Q: What chemical problem does this site pose?

A: The target, an archease domain-containing protein from the Parcubacteria group, mixes aromatic and charged side chains along a helix beside a strand. A binder must cover the greasy parts without stranding polar groups. Every structure and binding outcome here is computed, not measured.

Q: The target sequence is: MKDGYDITEGVRGFRLRVWGRDERELFSRALLGLAAVMRPDVAPSSGKAVRVRVHIRGDNWAETLLNFLRHAAFECEMQGAVFSAMDIIELGPNEIECELVGKTVERFEEEIDHIHCLSEGIRKTPERLEVELRAAVL

The starting minibinder, our first template, is: MSERERLLEELRRLVAFGGSPEDRKRFREVLAEYYRRFGADNEASKALGETNRRHKRLEKEERRAAR

What does the edit set N42S/S45F/R57H/K60Y do?

A: Binder N42 and S45 lack steady partners. Binder R57 pairs with target D113 and, like K60, touches target L138. The step is predicted to be beneficial and becomes the template. F45 meets target N67, H57 hydrogen-bonds to target D113, and Y60 rests on target L138. Binder A40 gains backbone hydrogen bonds to target H55 and R57. These may anchor the loop, though no single edit can be credited.

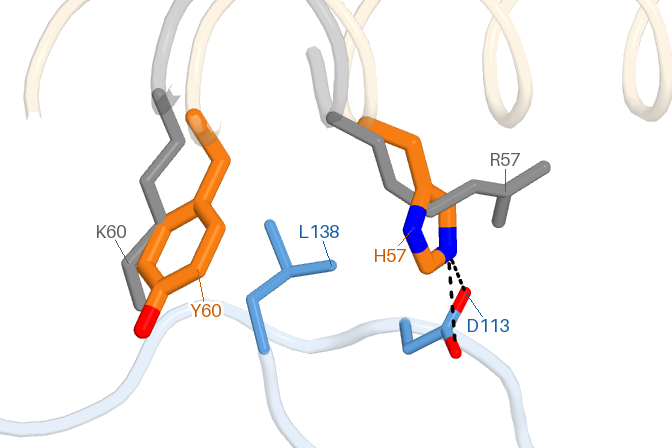
R57H/K60Y beside target D113 and L138, with old side chains gray, new ones orange and target residues blue. The close-ups each come from a single predicted structure, whose polar contacts are dashed; the text follows the consensus of the predictions, so the two can differ.

Q: What about A32V?

A: Binder A32 lies against target F74 and M78. The edit is predicted to be strongly deleterious, leaving no reliable placement. Branched valine may fit poorly among its present neighbors.

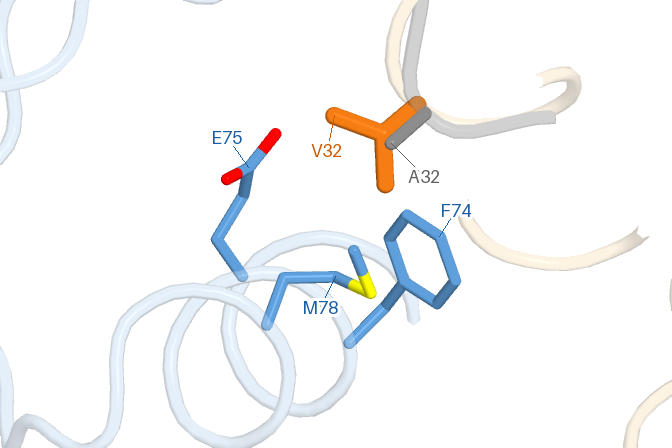
A32V overlaid on the template's pose, near target F74, E75 and M78.

Q: And F38Y/A40V/D41Y/Y60I?

A: Binder F38 and D41 graze target R57, A40 bonds to the strand's backbone, and Y60 touches target L138. A strongly deleterious effect is predicted, and docking becomes uncertain. Bulkier loop residues might disturb the backbone pairing.

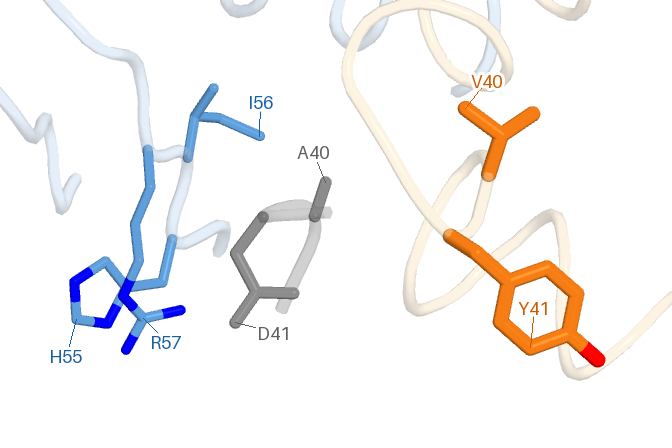
A40V/D41Y overlaid on the template's pose, by target H55, I56 and R57.

Q: How does E62I fare?

A: Binder E62, in helix 3, has no lasting target contact. The edit is predicted to be highly deleterious. No dependable pose emerges, which the contacts do not explain.

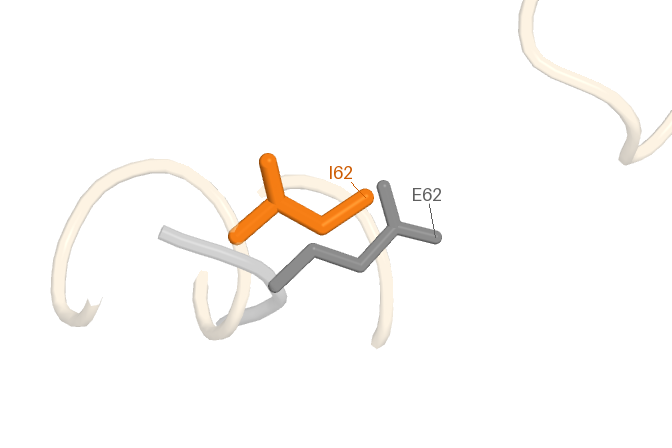
E62I overlaid on the template's pose, with no target residue close enough to draw.

Q: What follows from R53Y?

A: Binder R53 touches target H114 and forms a salt bridge with target D113. The prediction is sharply deleterious, with the complex left in doubt. Tyrosine may lack the charge and reach that suit this aspartate.

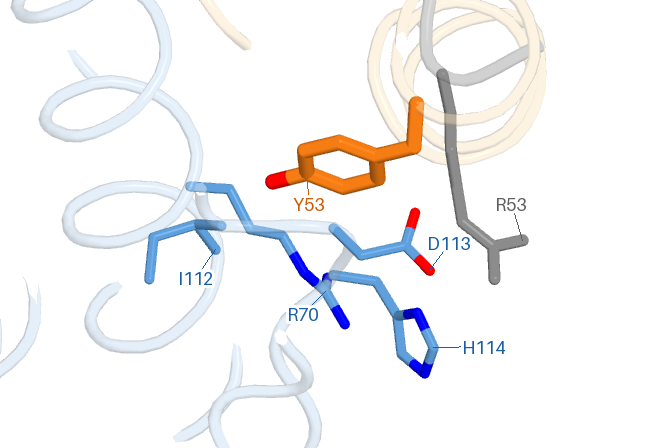
R53Y with target R70, I112, D113 and H114.

Q: And N52R/Y60R?

A: Binder N52 brushes target F74, while Y60 meets target L138. Together the edits are predicted to be strongly deleterious. No trustworthy arrangement results, perhaps because added charges suit these nonpolar partners poorly.

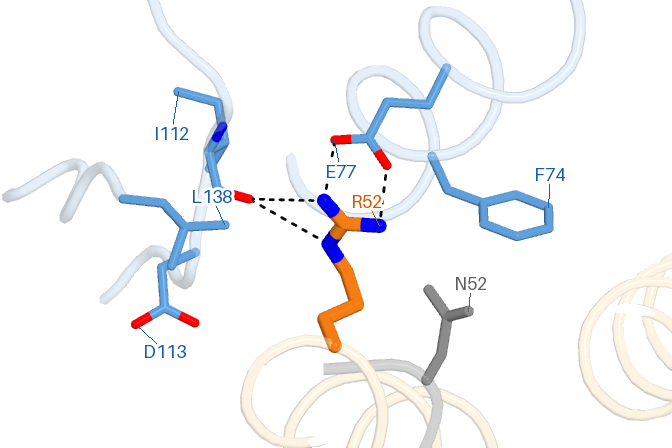
N52R among target F74, E77, I112, D113 and L138.

Q: What happens with A32V/A47L?

A: Binder A32 contacts target F74 and M78, and A47 has no steady partner. This pair is predicted to be very deleterious, again without a credible pose. Leucine evidently does not rescue the valine.

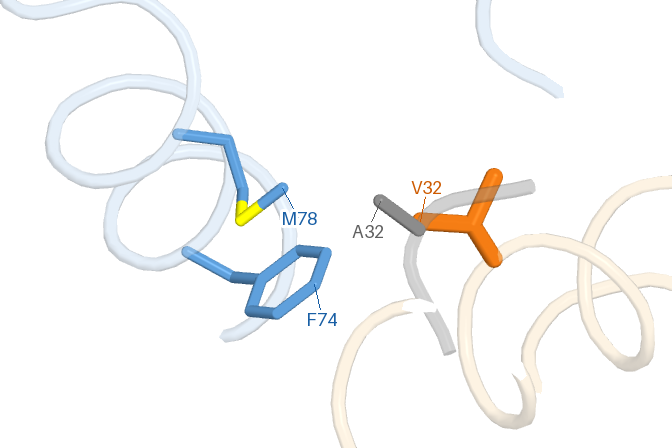
A32V next to target F74 and M78.

Q: What does K56L do?

A: Binder K56 pairs with target E77, hydrogen-bonds to the target's I112 backbone and touches its L138. The predicted effect is severely deleterious, and the binder's position becomes unclear. Leucine can make neither polar interaction, a likely cause.

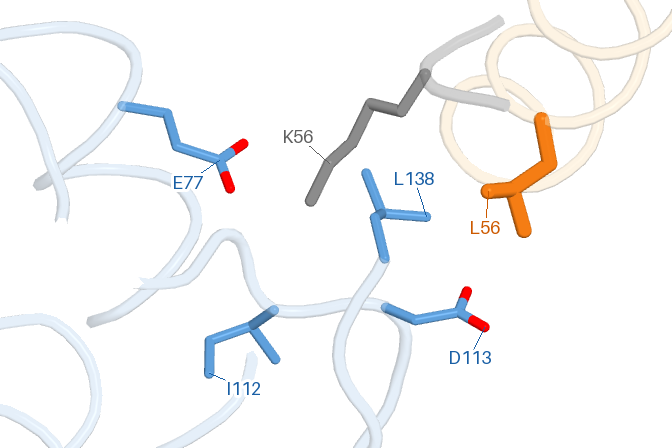
K56L overlaid on the template's pose, near target E77, I112, D113 and L138.

Q: How about E29W/F38L/H57R?

A: Binder E29 skims target M78, F38 skims target R57, and H57 touches target D113 and L138. The step is predicted to be deleterious. W29 adds little contact and L38 has no steady partner. The restored arginine forms a salt bridge with target D113 but leaves L138, so lost packing may outweigh the charge pair.

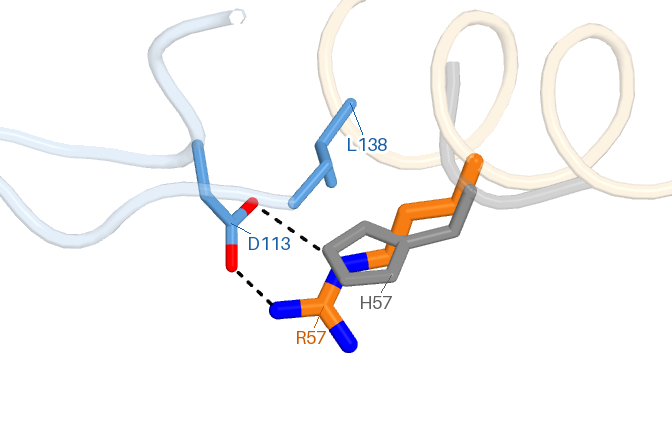
H57R beside target D113 and L138.

Q: And F17R/R28L/Y35F?

A: Binder F17 has no regular partner, R28 leans on target M78, and Y35 lies against target H71 and F74. The trio is predicted to be strongly deleterious. Its docking is unresolved, so the contacts cannot identify a cause.

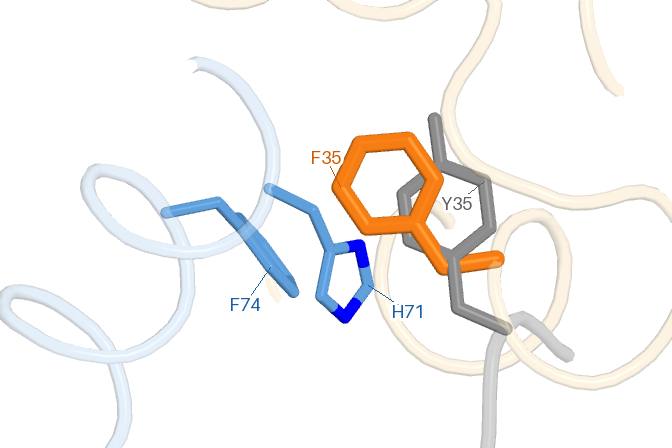
Y35F with target H71 and F74.

Q: What comes of D41E/R53K/Y60H?

A: Binder D41 grazes target R57, R53 engages target D113 and H114, and Y60 touches target L138. The outcome is predicted to be deleterious. E41 and H60 keep similar contacts, and binder A40 gains target I56. K53 retains target H114 but loses the salt bridge, possibly because lysine is shorter than arginine.

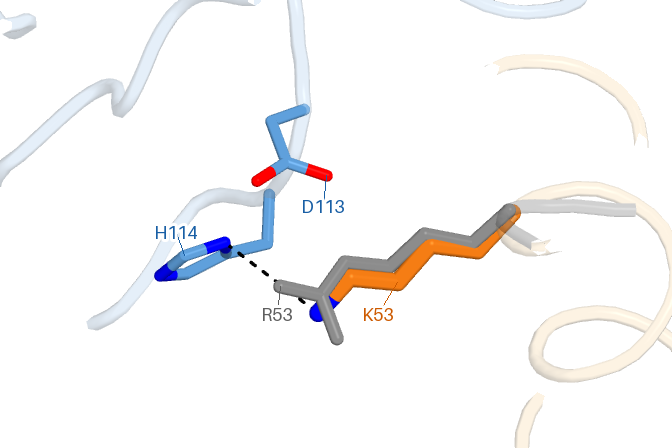
R53K near target D113 and H114.

Q: What about R28L/A32V/Y35F?

A: Binder R28 and A32 touch target M78, A32 and Y35 touch target F74, and Y35 also meets target H71. The combination is predicted to be beneficial and is carried forward. L28, F35 and the unedited L48 now gather around target F74, with V32 at the fringe. Binder A40 gains target H71, while K56 and H57 each lose a hydrogen bond. Valine was unfavorable alone, so the other two edits probably let this nonpolar face settle differently.

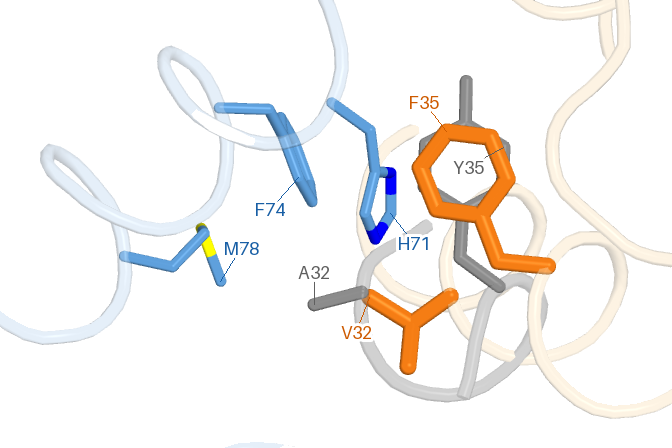
Y35F and A32V by target H71, F74 and M78.

Q: And F17R by itself?

A: Binder F17, in helix 1, has no stable target contact. The edit is predicted to be beneficial and joins the template. R17 has no partner either, but binder V32 settles against target F74, while binder K56 nears the like-charged target R12. The benefit is presumably indirect. Step 10 had these same residues but alanine at 32, so context appears decisive.

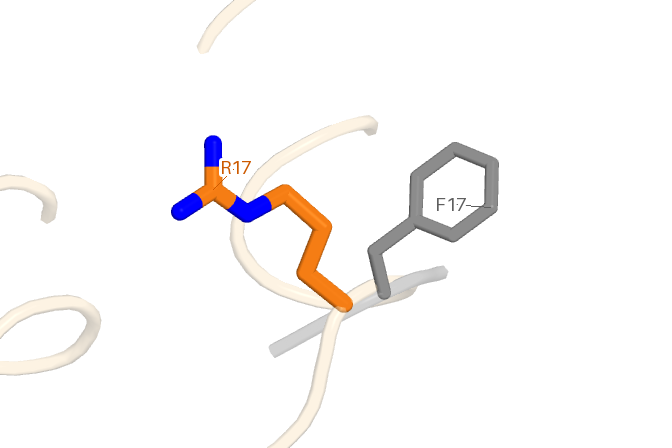
F17R, with no target residue near enough to show.

Q: How does A40H/F45Y fare?

A: Binder A40 bonds to the backbone of target H55 and R57 and touches target H71. F45 nestles among target N67, R70 and H71. Prediction rates the pair strongly deleterious, with no convincing complex. Either enlargement could crowd this snug region.

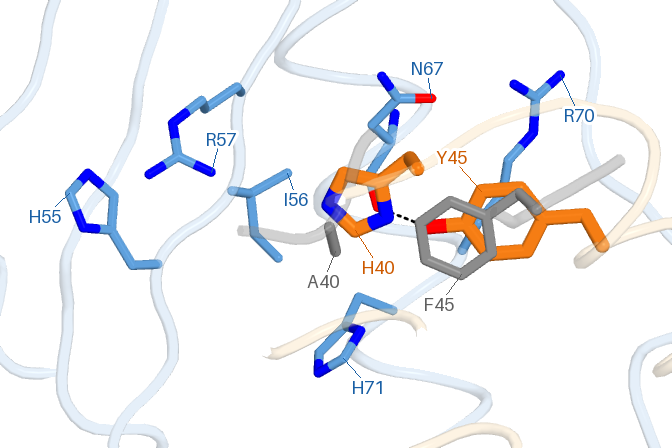
A40H/F45Y with target H55, I56, R57, N67, R70 and H71.

Q: And F38L/F45M?

A: Binder F38 makes a backbone hydrogen bond with target R57, and F45 covers target N67, R70 and H71. The step is predicted to be highly deleterious, and placement is unreliable. Flat rings may fill these spaces better than aliphatic chains do.

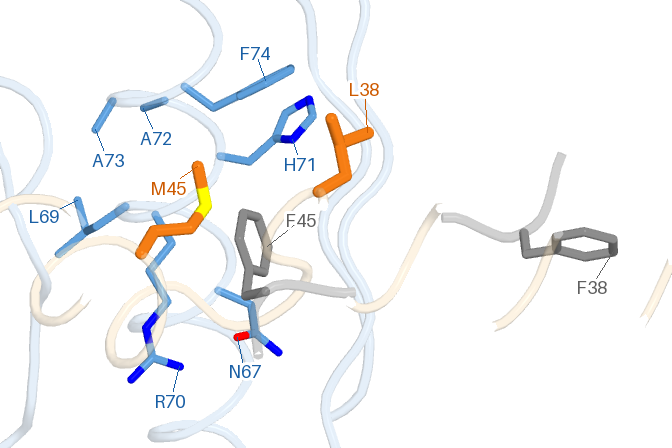
F38L/F45M overlaid on the template's pose, near target N67, R70, H71 and F74.

Q: What does V30I/T51Y do?

A: Neither binder V30 nor T51 contacts the target consistently. The edits are predicted to be beneficial and enter the template. The new residues also lack partners, but binder K56 regains its salt bridge with target E77 and leaves target R12. Altered packing within the binder might steer the lysine.

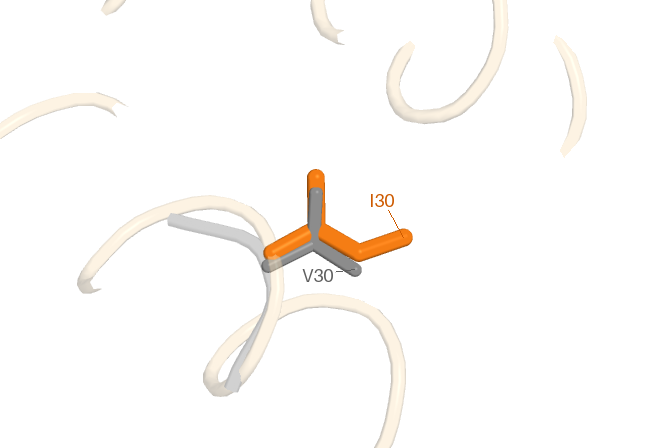
V30I, with no target residue within drawing range.

Q: And A16E?

A: Binder A16, in helix 1, has no steady target partner. The edit is predicted to be neutral and is not kept. E16 also stays off the interface, which probably explains the tolerance.

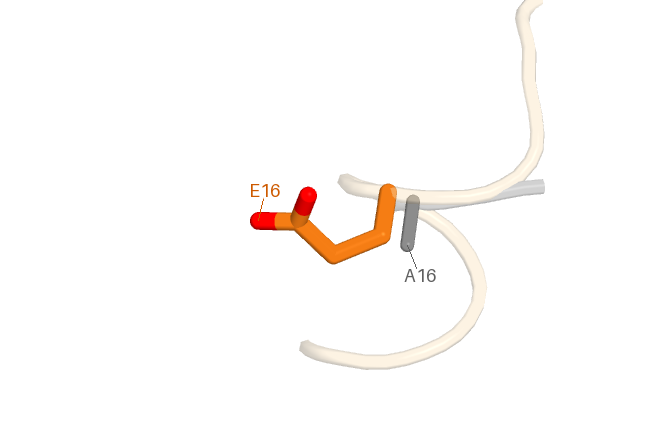
A16E, with no target residue close enough to appear.

Q: What about F38Y/S42G?

A: Binder F38 has its backbone bond with target R57, and S42 hydrogen-bonds to target E63 and N67. A strongly deleterious result is predicted. The pose shifts: Y38 has no steady partner, G42 only brushes target R70, binder A40 loses its strand bonds, and F45 leaves target N67 and meets H114. Binder R53 pairs with target D113, apparently too little compensation. Losing serine's hydroxyl may loosen the loop, though tyrosine could contribute.

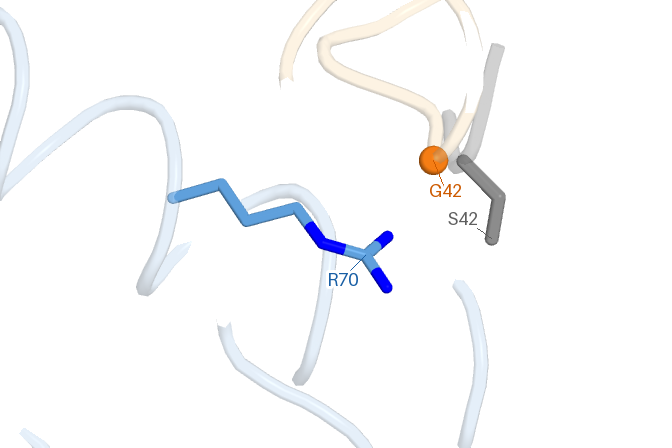
S42G near target R70, with the old binder laid onto the new pose.

Q: Which design is best overall?

A: The template from step 16, which carries the edits of steps 1, 12, 13 and 16. It is predicted to be far better than the start, with a confidently modelled interface.

Its sequence is: MSERERLLEELRRLVARGGSPEDRKRFLEILVEYFRRFGADSEAFKALGEYNRRHKHLEYEERRAAR

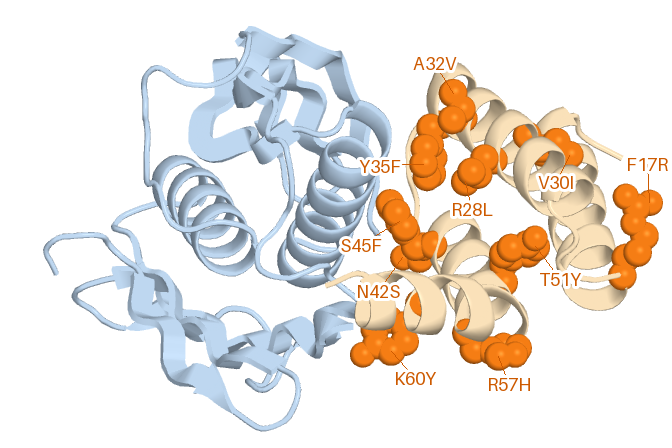
The final complex, with the target pale blue, the binder pale orange and side chains differing from the start as orange spheres.

Q: What does this target want from a binder?

A: The predictions favor nonpolar side chains around target F74, supplied by binder L28, L31, F35 and L48, with V32 helpful only in combination. They favor small A40 pairing with the target's H55 and R57 backbone, F38 beside it, S42 bonding to target E63 and N67, and F45 against target N67, R70 and H71. Along helix 3, binder K56 and R63 supply positive charge for target E77 and E111, and Y60 covers target L138.

They disfavor replacing binder R53 or K56 and, on evidence from combined edits, enlarging A40, removing the serine at 42 or exchanging F38 or F45. Even positions without steady target contact, such as binder E62, can be costly to edit.